The target is a HigA family addiction module antidote protein from Lactobacillaceae: MRKIPTTKIGEVLTDEFMKPLGISEDSLATKLNIPTDKVKSILQDNLVITPDLSARLGRLFGVSRNYFLKLQEDIIRRKTTDQL

The starting design is a 93-residue minibinder: SAEVDRRARLFVERVVARFRRYRRQLGEDAPIEEALELLREEVERMLYYEGIPAELFDPQALVDLDYPELSEEEFLARLQEELFRQYRAALEQ

Backbone model:
Amino acid sequence: MRKIPTTKIGEVLTDEFMKPLGISEDSLATKLNIPTDKVKSILQDNLVITPDLSARLGRLFGVSRNYFLKLQEDIIRRKTTDQL
Amino acid sequence: SAEVDRRARLFVERVVARFRRYRRQLGEDAPIEEALELLREEVERMLYYEGIPAELFDPQALVDLDYPELSEEEFLARLQEELFRQYRAALEQ
């Protein structure tokens, strides 16, 4: 019984959204109309996903505006459970 | 429609990418079944994140693809076909 792998928002964005669409960090920053440094922070899991950012990501990637908010909340719950 | 098909293809790519990441994270000595078990659990979460009711998916059909005689490549091809079918049908609801 192996531990469930830790899920990180940066990994999900990179592997499941950006790579399939061929979107680089710089292209993502342009498409979201935010600085590249902010994109790097998101991908390094150093930035909290706000409702506005989640909505922008949802429009860009064709998923619910709440997708990344729900993902973030679920990851936080898993980290709390894993630390017990 | 062409938009529905496009969204279904992108969903399938997300699930396959998730499976490949689990395979890397669990390591070469882990049975493929462990990654598949995690994947089945995560598909429901991915549907929840998208706002798609989980009852529109039939998880038994995904379990029925788990034949011991299939290679990983053959299993993935069948999984992709079944995911595409179910996601497309759910969007048409």

The site combines a helical stretch of the target from D15 to L21, a turn around F61 to S64, and a helix bearing Y67, K70, L71 and D74. The binder meets it mainly with its first two helices. All structures and outcomes here are computed predictions, not laboratory measurements.

Each step makes substitutions in the binder and is compared with the best design so far, which changes only when a step beats it.

## Step 1: R21→A and Y22→L

In helix 1, R21 forms salt bridges with target E11, D15 and E16, and Y22 rests on target P5. Can these substitutions be regarded as beneficial?

Prediction: No, they are inconsequential. Leucine still covers P5, while alanine gives up the salt bridges, which may be too exposed to water to contribute much.

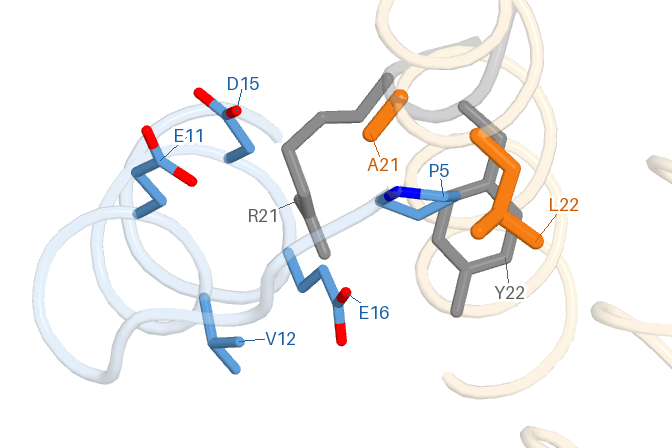
R21→A and Y22→L near target P5, E11, D15 and E16, with old side chains gray, new ones orange and target residues blue. Only one of the repeated predictions is pictured each time, with dashes for its possible hydrogen bonds; the text goes by what most predictions agree on, which may be fewer bonds.

## Step 2: R18→H and E50→S

R18, in helix 1, pairs with target E16, and E50, in helix 2, leans on target Y67. Suppose someone swapped in histidine and serine. Would that be an upgrade?

Prediction: No, a large downgrade. The variant has no reliable placement on the target. Losing the charge pair or shortening the side chain beside Y67 could be responsible.

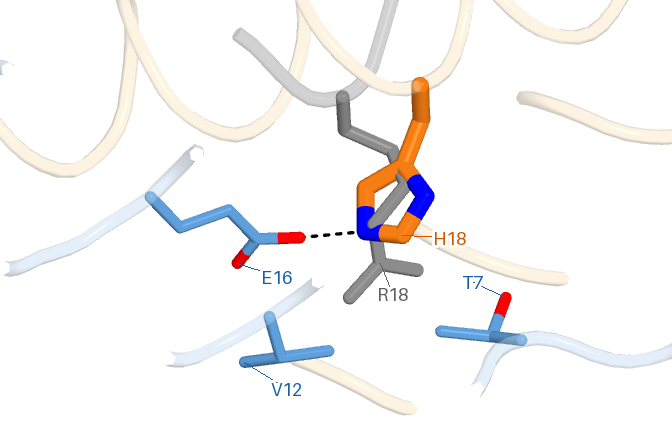
R18→H near target T7, V12 and E16.

## Step 3: E13→K, Y48→R and Y49→L

E13, in helix 1, touches target P20. In helix 2, Y48 lies against target K70, with a backbone hydrogen bond to it. Y49 nestles among target Y67, K70, L71 and D74, hydrogen-bonding to D74 and R78. Is this set likely to be harmful?

Prediction: Yes, likely very harmful. K13 still touches P20, but R48 lets go of K70, and L49 loses L71, D74 and R78. The missing aromatic rings are plausible causes, though neither is tested alone.

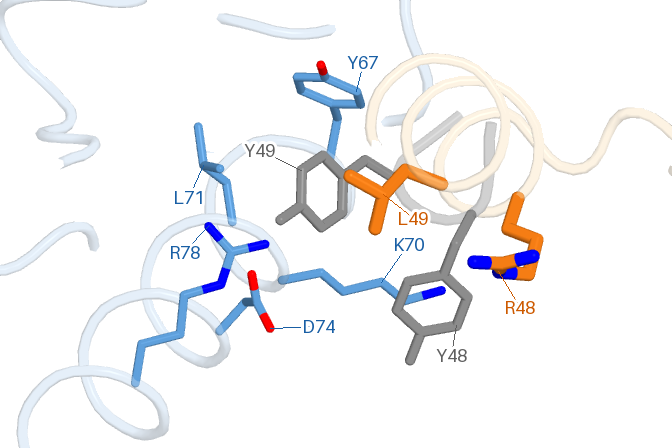
Y49→L and Y48→R beside target Y67, K70, L71, D74 and R78.

## Step 4: R18→E and Y49→A

R18 has its salt bridge to target E16, and Y49 fills the patch around target Y67 and L71. Glutamate and alanine: keep or toss?

Prediction: Toss; binding worsens sharply. No dependable complex emerges. Glutamate would face a like charge, and alanine would leave the patch bare, so either could explain it.

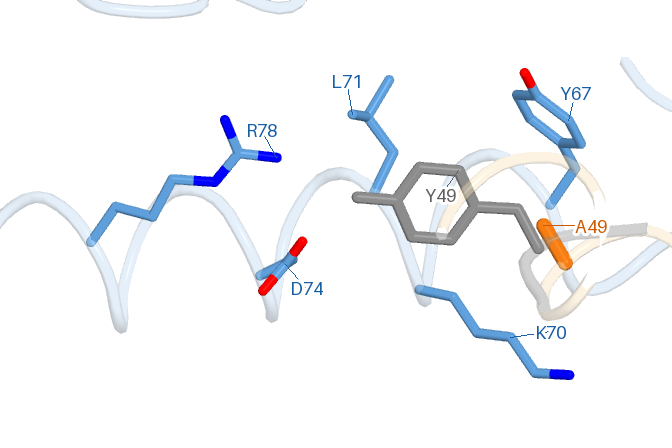
Y49→A, laid onto the earlier design's pose, beside target Y67, K70, L71, D74 and R78.

## Step 5: E13→K and E69→G

E13 sits against target P20, while E69 lies in a loop with no lasting target contact. How would you describe the impact of this pair?

Prediction: Positive, most likely, and both are carried forward. K13 still touches P20, G69 stays off the interface, and binder Y22 and L26 pick up target I4. The contacts offer no clear explanation. Removing negative charge may suit the acidic stretch around target D15 and E16.

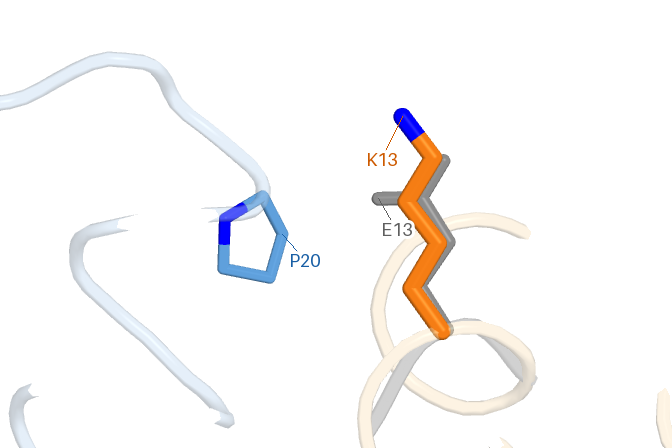
E13→K beside target P20.

## Step 6: R14→Q and R45→H

R14, in helix 1, lies across target E16 and F17. R45, in helix 2, pairs with target D74 but sits near the like charge of target R78. True or false: these substitutions change binding very little.

Prediction: True. Q14 keeps the packing and hydrogen-bonds to target E16 and Y67, while H45 hydrogen-bonds to R78. Neither positive charge appears essential.

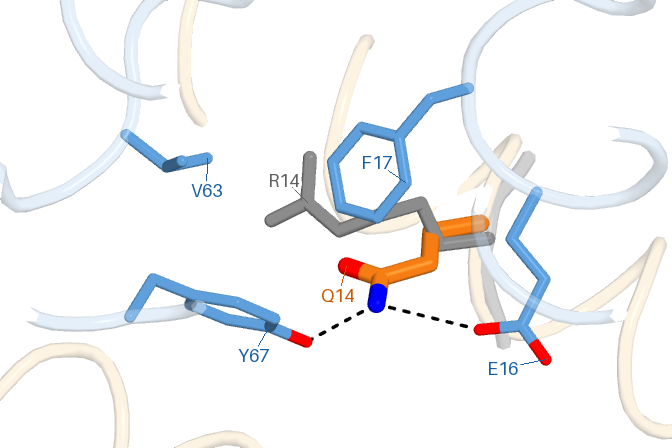
R14→Q among target E16, F17, V63 and Y67.

## Step 7: M46→S

M46, in helix 2, only grazes target E16 and Y67. Can serine here be regarded as beneficial?

Prediction: No, it is strongly detrimental. S46 still brushes Y67, and so small a contact change does not explain the result. Methionine may fill space that supports the binder's helices and the interface, which a small polar residue would leave open.

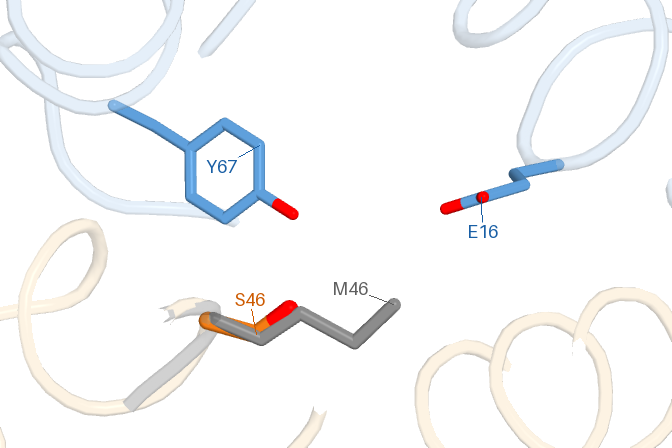
M46→S near target E16 and Y67.

## Step 8: A54→E

A54 lies in a loop, clear of the target. Suppose someone swapped in glutamate. Would that be an upgrade?

Prediction: No, more of a wash. E54 also stays clear, so its charge probably just meets water.

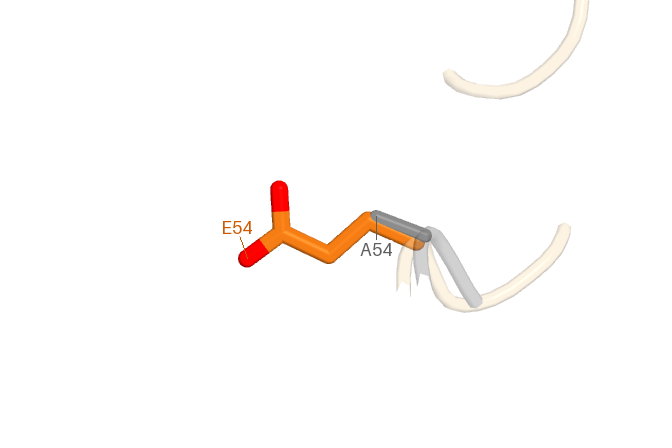
A54→E, with no target residue close enough to be drawn.

## Step 9: E42→H

E42, in helix 2, forms a salt bridge with target R78. Is histidine here likely to be harmful?

Prediction: No, likely beneficial, and it joins the best design so far. H42 packs against target E16 and hydrogen-bonds to it. Binder R18 gains a salt bridge to target E11, and E50 a hydrogen bond to the target's S64 backbone. Replacing an acid near E16 with a hydrogen-bond donor seems worth more than the lost bridge.

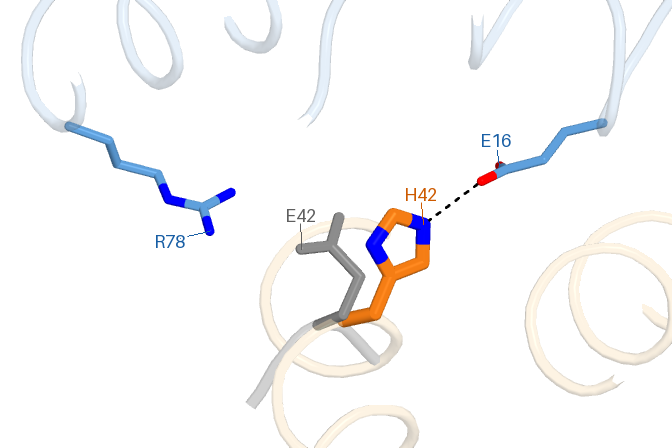
E42→H with target E16 and R78.

## Step 10: L38→T

L38, in helix 2, rests on R2 and I4 near the target's N-terminus. Threonine: keep or toss?

Prediction: Toss; binding worsens. T38 still touches I4 and hydrogen-bonds to R2, but binder E50 loses its bond to target S64. A smaller, polar side chain probably covers I4 less well, and threonine is also less comfortable in a helix.

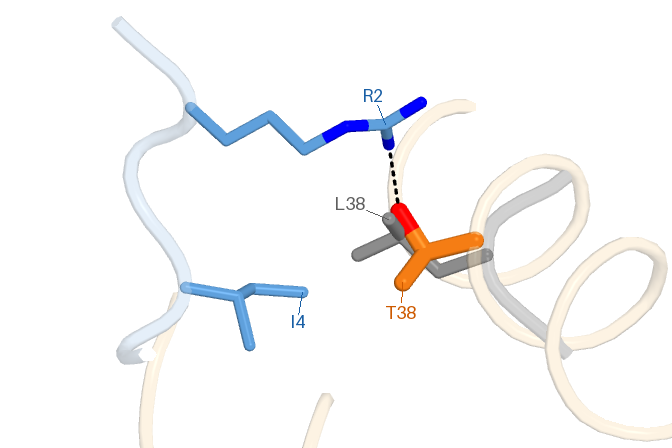
L38→T beside target R2 and I4.

## Step 11: R7→K, H42→L and G51→E

R7, in helix 1, hydrogen-bonds to the target's G62 backbone. H42 holds target E16, and G51, in a loop, skims target K70. How would you describe the impact of this set?

Prediction: Strongly negative, most likely. The binder shifts, K7 loses the hydrogen bond, and L42 leaves E16. E51 gains a salt bridge to K70 and hydrogen bonds to target S64 and N66, yet these apparently cannot offset the disruption. The blame cannot be pinned on one substitution.

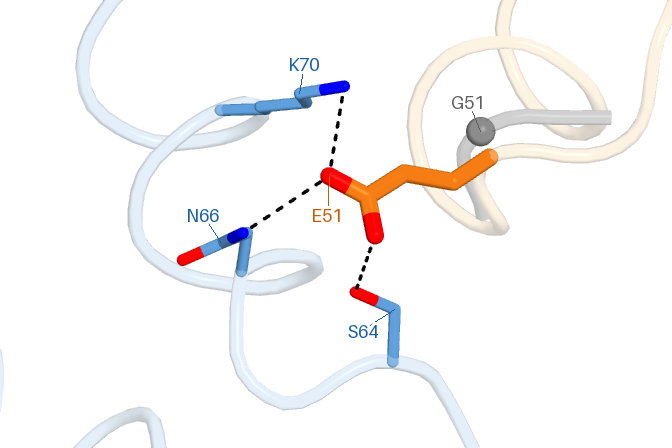
G51→E beside target S64, N66 and K70.

## Step 12: K13→R, R18→K and E34→D

K13 touches target P20, R18 bridges to target E11 and E16, and E34, in helix 2, just reaches target R2. True or false: these substitutions change binding very little.

Prediction: True. R13 moves to target L21, K18 only brushes E16, and D34 loses touch. Each keeps its charge, which may matter more here than particular salt bridges. New contacts from binder R6, R7 and R14 could also compensate.

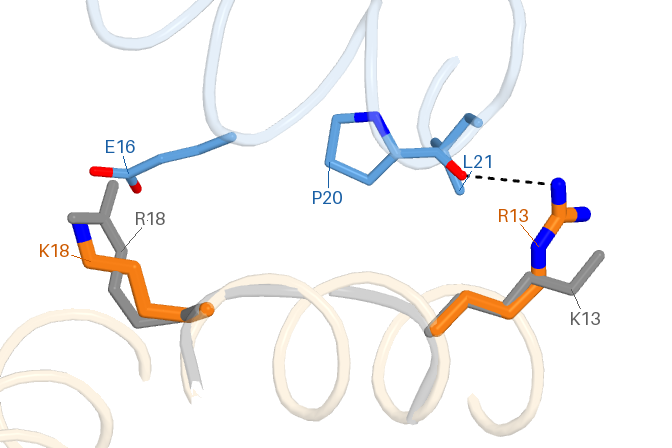
R18→K and K13→R near target E16, P20 and L21, with the old binder laid onto the new pose.

## Step 13: E34→Y and Y49→V

E34 is in marginal contact with target R2, while Y49 sits in the Y67 patch and hydrogen-bonds to target D74. Can this pair be regarded as beneficial?

Prediction: No, it is strongly detrimental. Y34 finds no partner. V49 still touches target Y67, K70 and L71 but loses D74. As in steps 3 and 4, a smaller residue at 49 accompanies a large drop, suggesting that tyrosine's reach and hydroxyl matter.

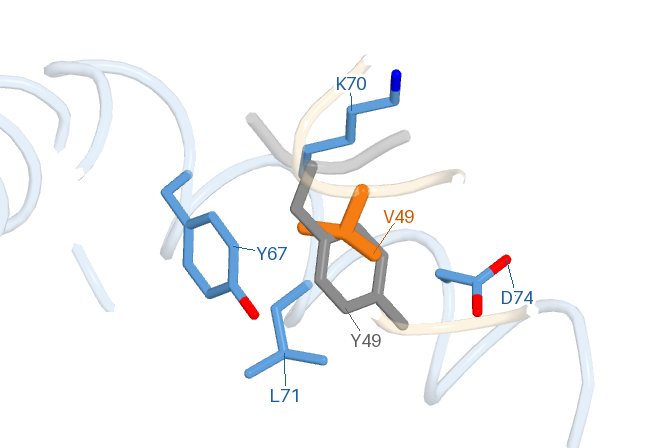
Y49→V among target Y67, K70, L71 and D74.

## Step 14: L38→F

L38 contacts target R2 and I4. Suppose someone swapped in phenylalanine. Would that be an upgrade?

Prediction: No, more of a wash. F38 keeps I4 and releases R2. Taken with the threonine result, this suggests the position needs hydrophobic bulk more than an exact shape.

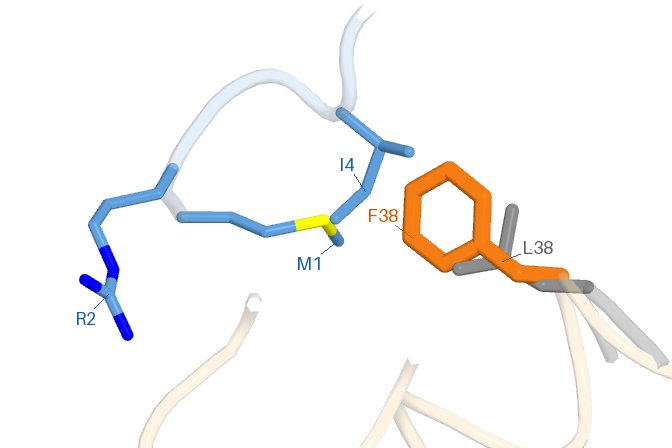
L38→F near target M1, R2 and I4.

## Step 15: Y48→Q and E50→K

Y48 lies along target K70. E50 touches target V63 and Y67 and hydrogen-bonds to the target's S64 backbone. Is this pair likely to be harmful?

Prediction: Yes, likely very harmful. The variant cannot be placed with confidence. Glutamine removes the ring beside K70, and lysine cannot accept a hydrogen bond from a backbone amide as glutamate can. Either might be the cause.

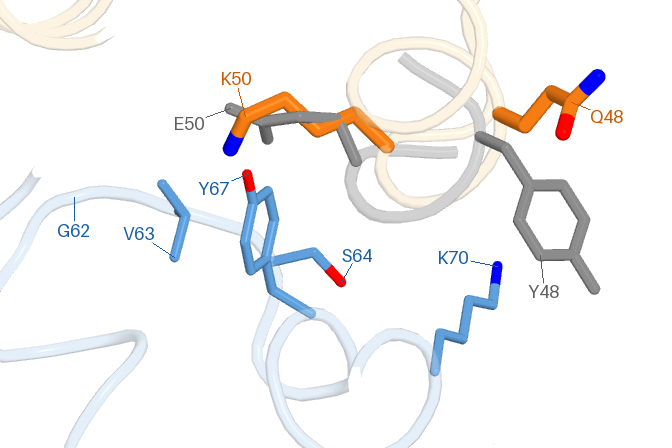
E50→K and Y48→Q, laid onto the earlier design's pose, near target V63, S64, Y67 and K70.

## Step 16: R14→G and R18→K

R14 covers target E16 and F17, and R18 pairs with target E11 and E16. Glycine and lysine: keep or toss?

Prediction: Toss; binding worsens sharply. Both new residues make only faint contact. Since K18 is tolerated in step 12, glycine is the likelier cause: it uncovers F17 and tends to destabilize helices.

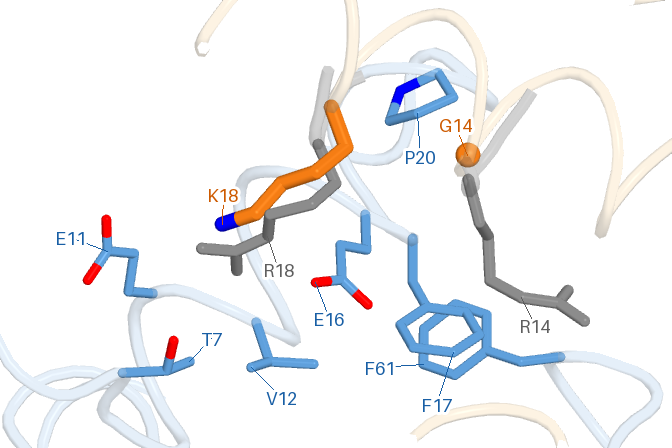
R18→K and R14→G near target E11, E16, F17 and P20.

## Step 17: R7→Y, E37→A and L38→F

R7 hydrogen-bonds to the target's G62 backbone. In helix 2, E37 grazes target R2, and L38 rests on R2 and I4. How would you describe the impact of this set?

Prediction: Negligible, most likely. Y7 packs against G62, A37 loses contact, and F38 keeps I4. The hydrogen bond from R7 therefore looks replaceable.

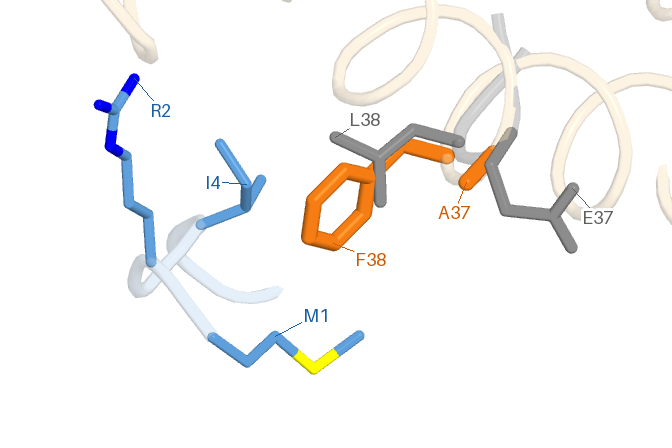
L38→F and E37→A near target M1, R2 and I4.

## Step 18: E34→R

E34 sits at the interface's edge, just reaching target R2. True or false: reversing its charge changes binding very little.

Prediction: True. R34 makes no lasting contact. Its tolerance of either charge also points toward Y49→V as the trouble in step 13.

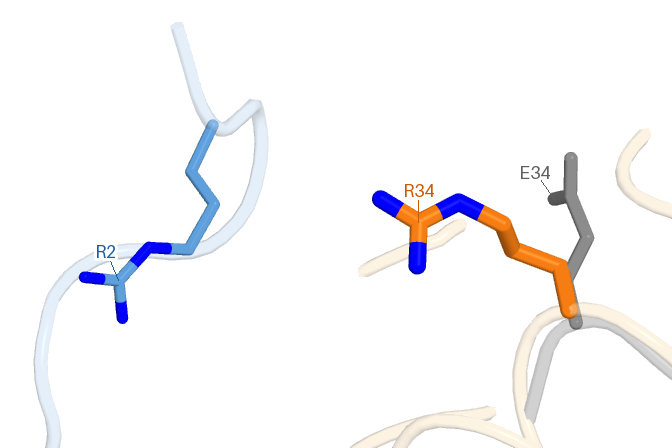
E34→R near target R2.

## Step 19: R14→Y, E41→Q and L83→A

R14 lies over target E16 and F17. Neither E41, in helix 2, nor L83, in helix 4, holds onto the target. Can this set be regarded as beneficial?

Prediction: Yes, it is beneficial, and all three are kept. The binder shifts, and Y14 settles among target F17, P20, L21 and F61, hydrogen-bonding to the F61 backbone. Binder R6 gains a bond to the target's R59 backbone. An aromatic ring suits this hydrophobic cluster, making Y14 the likely contributor, though Q41 and A83 could act indirectly.

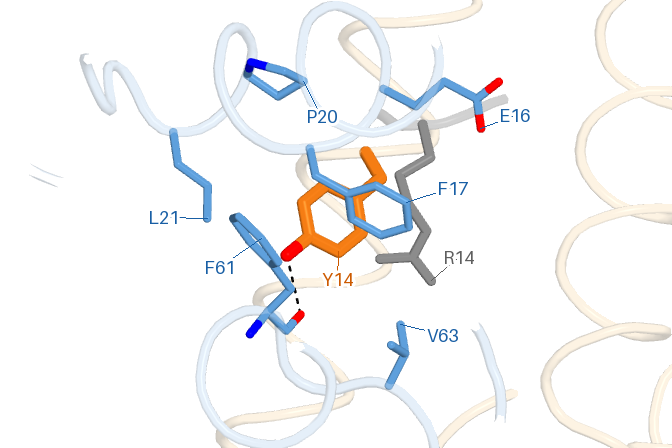
R14→Y among target E16, F17, P20, L21, F61 and V63.

## What this target wants

The best design overall carries E13→K, R14→Y, E41→Q, E42→H, E69→G and L83→A. It is predicted to bind far better than the start, with a confidently modelled interface.

Its sequence is: SAEVDRRARLFVKYVVARFRRYRRQLGEDAPIEEALELLRQHVERMLYYEGIPAELFDPQALVDLDYPGLSEEEFLARLQEEAFRQYRAALEQ

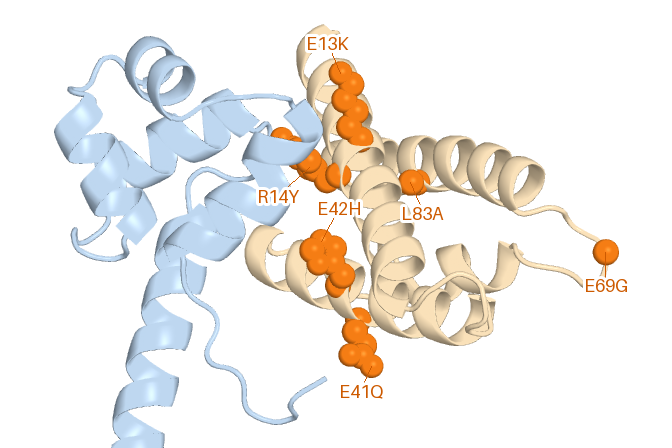
The whole final complex, with the target pale blue, the binder pale orange and side chains that differ from the start as orange spheres.

The predictions favor tyrosines on two patches: binder Y14 in the target's F17, P20, L21 and F61 cluster, and Y49 against target Y67, K70, L71 and D74. They also favor methionine at 46, which ends up against target F17, histidine at 42 beside target E16, and a bulky hydrophobic residue at 38. Binder Y48, E50 and a positive charge at 18 look worth keeping, though the evidence comes from combined substitutions. In the final model, binder R6, R7, E50 and Y87 also hydrogen-bond to the target's backbone between R59 and S64.

Binder positions 21, 34 and 54 appear forgiving. The predictions argue against shrinking Y49, placing glycine at 14, putting small polar residues at 38 or 46, or disturbing the established fit for the sake of an extra salt bridge.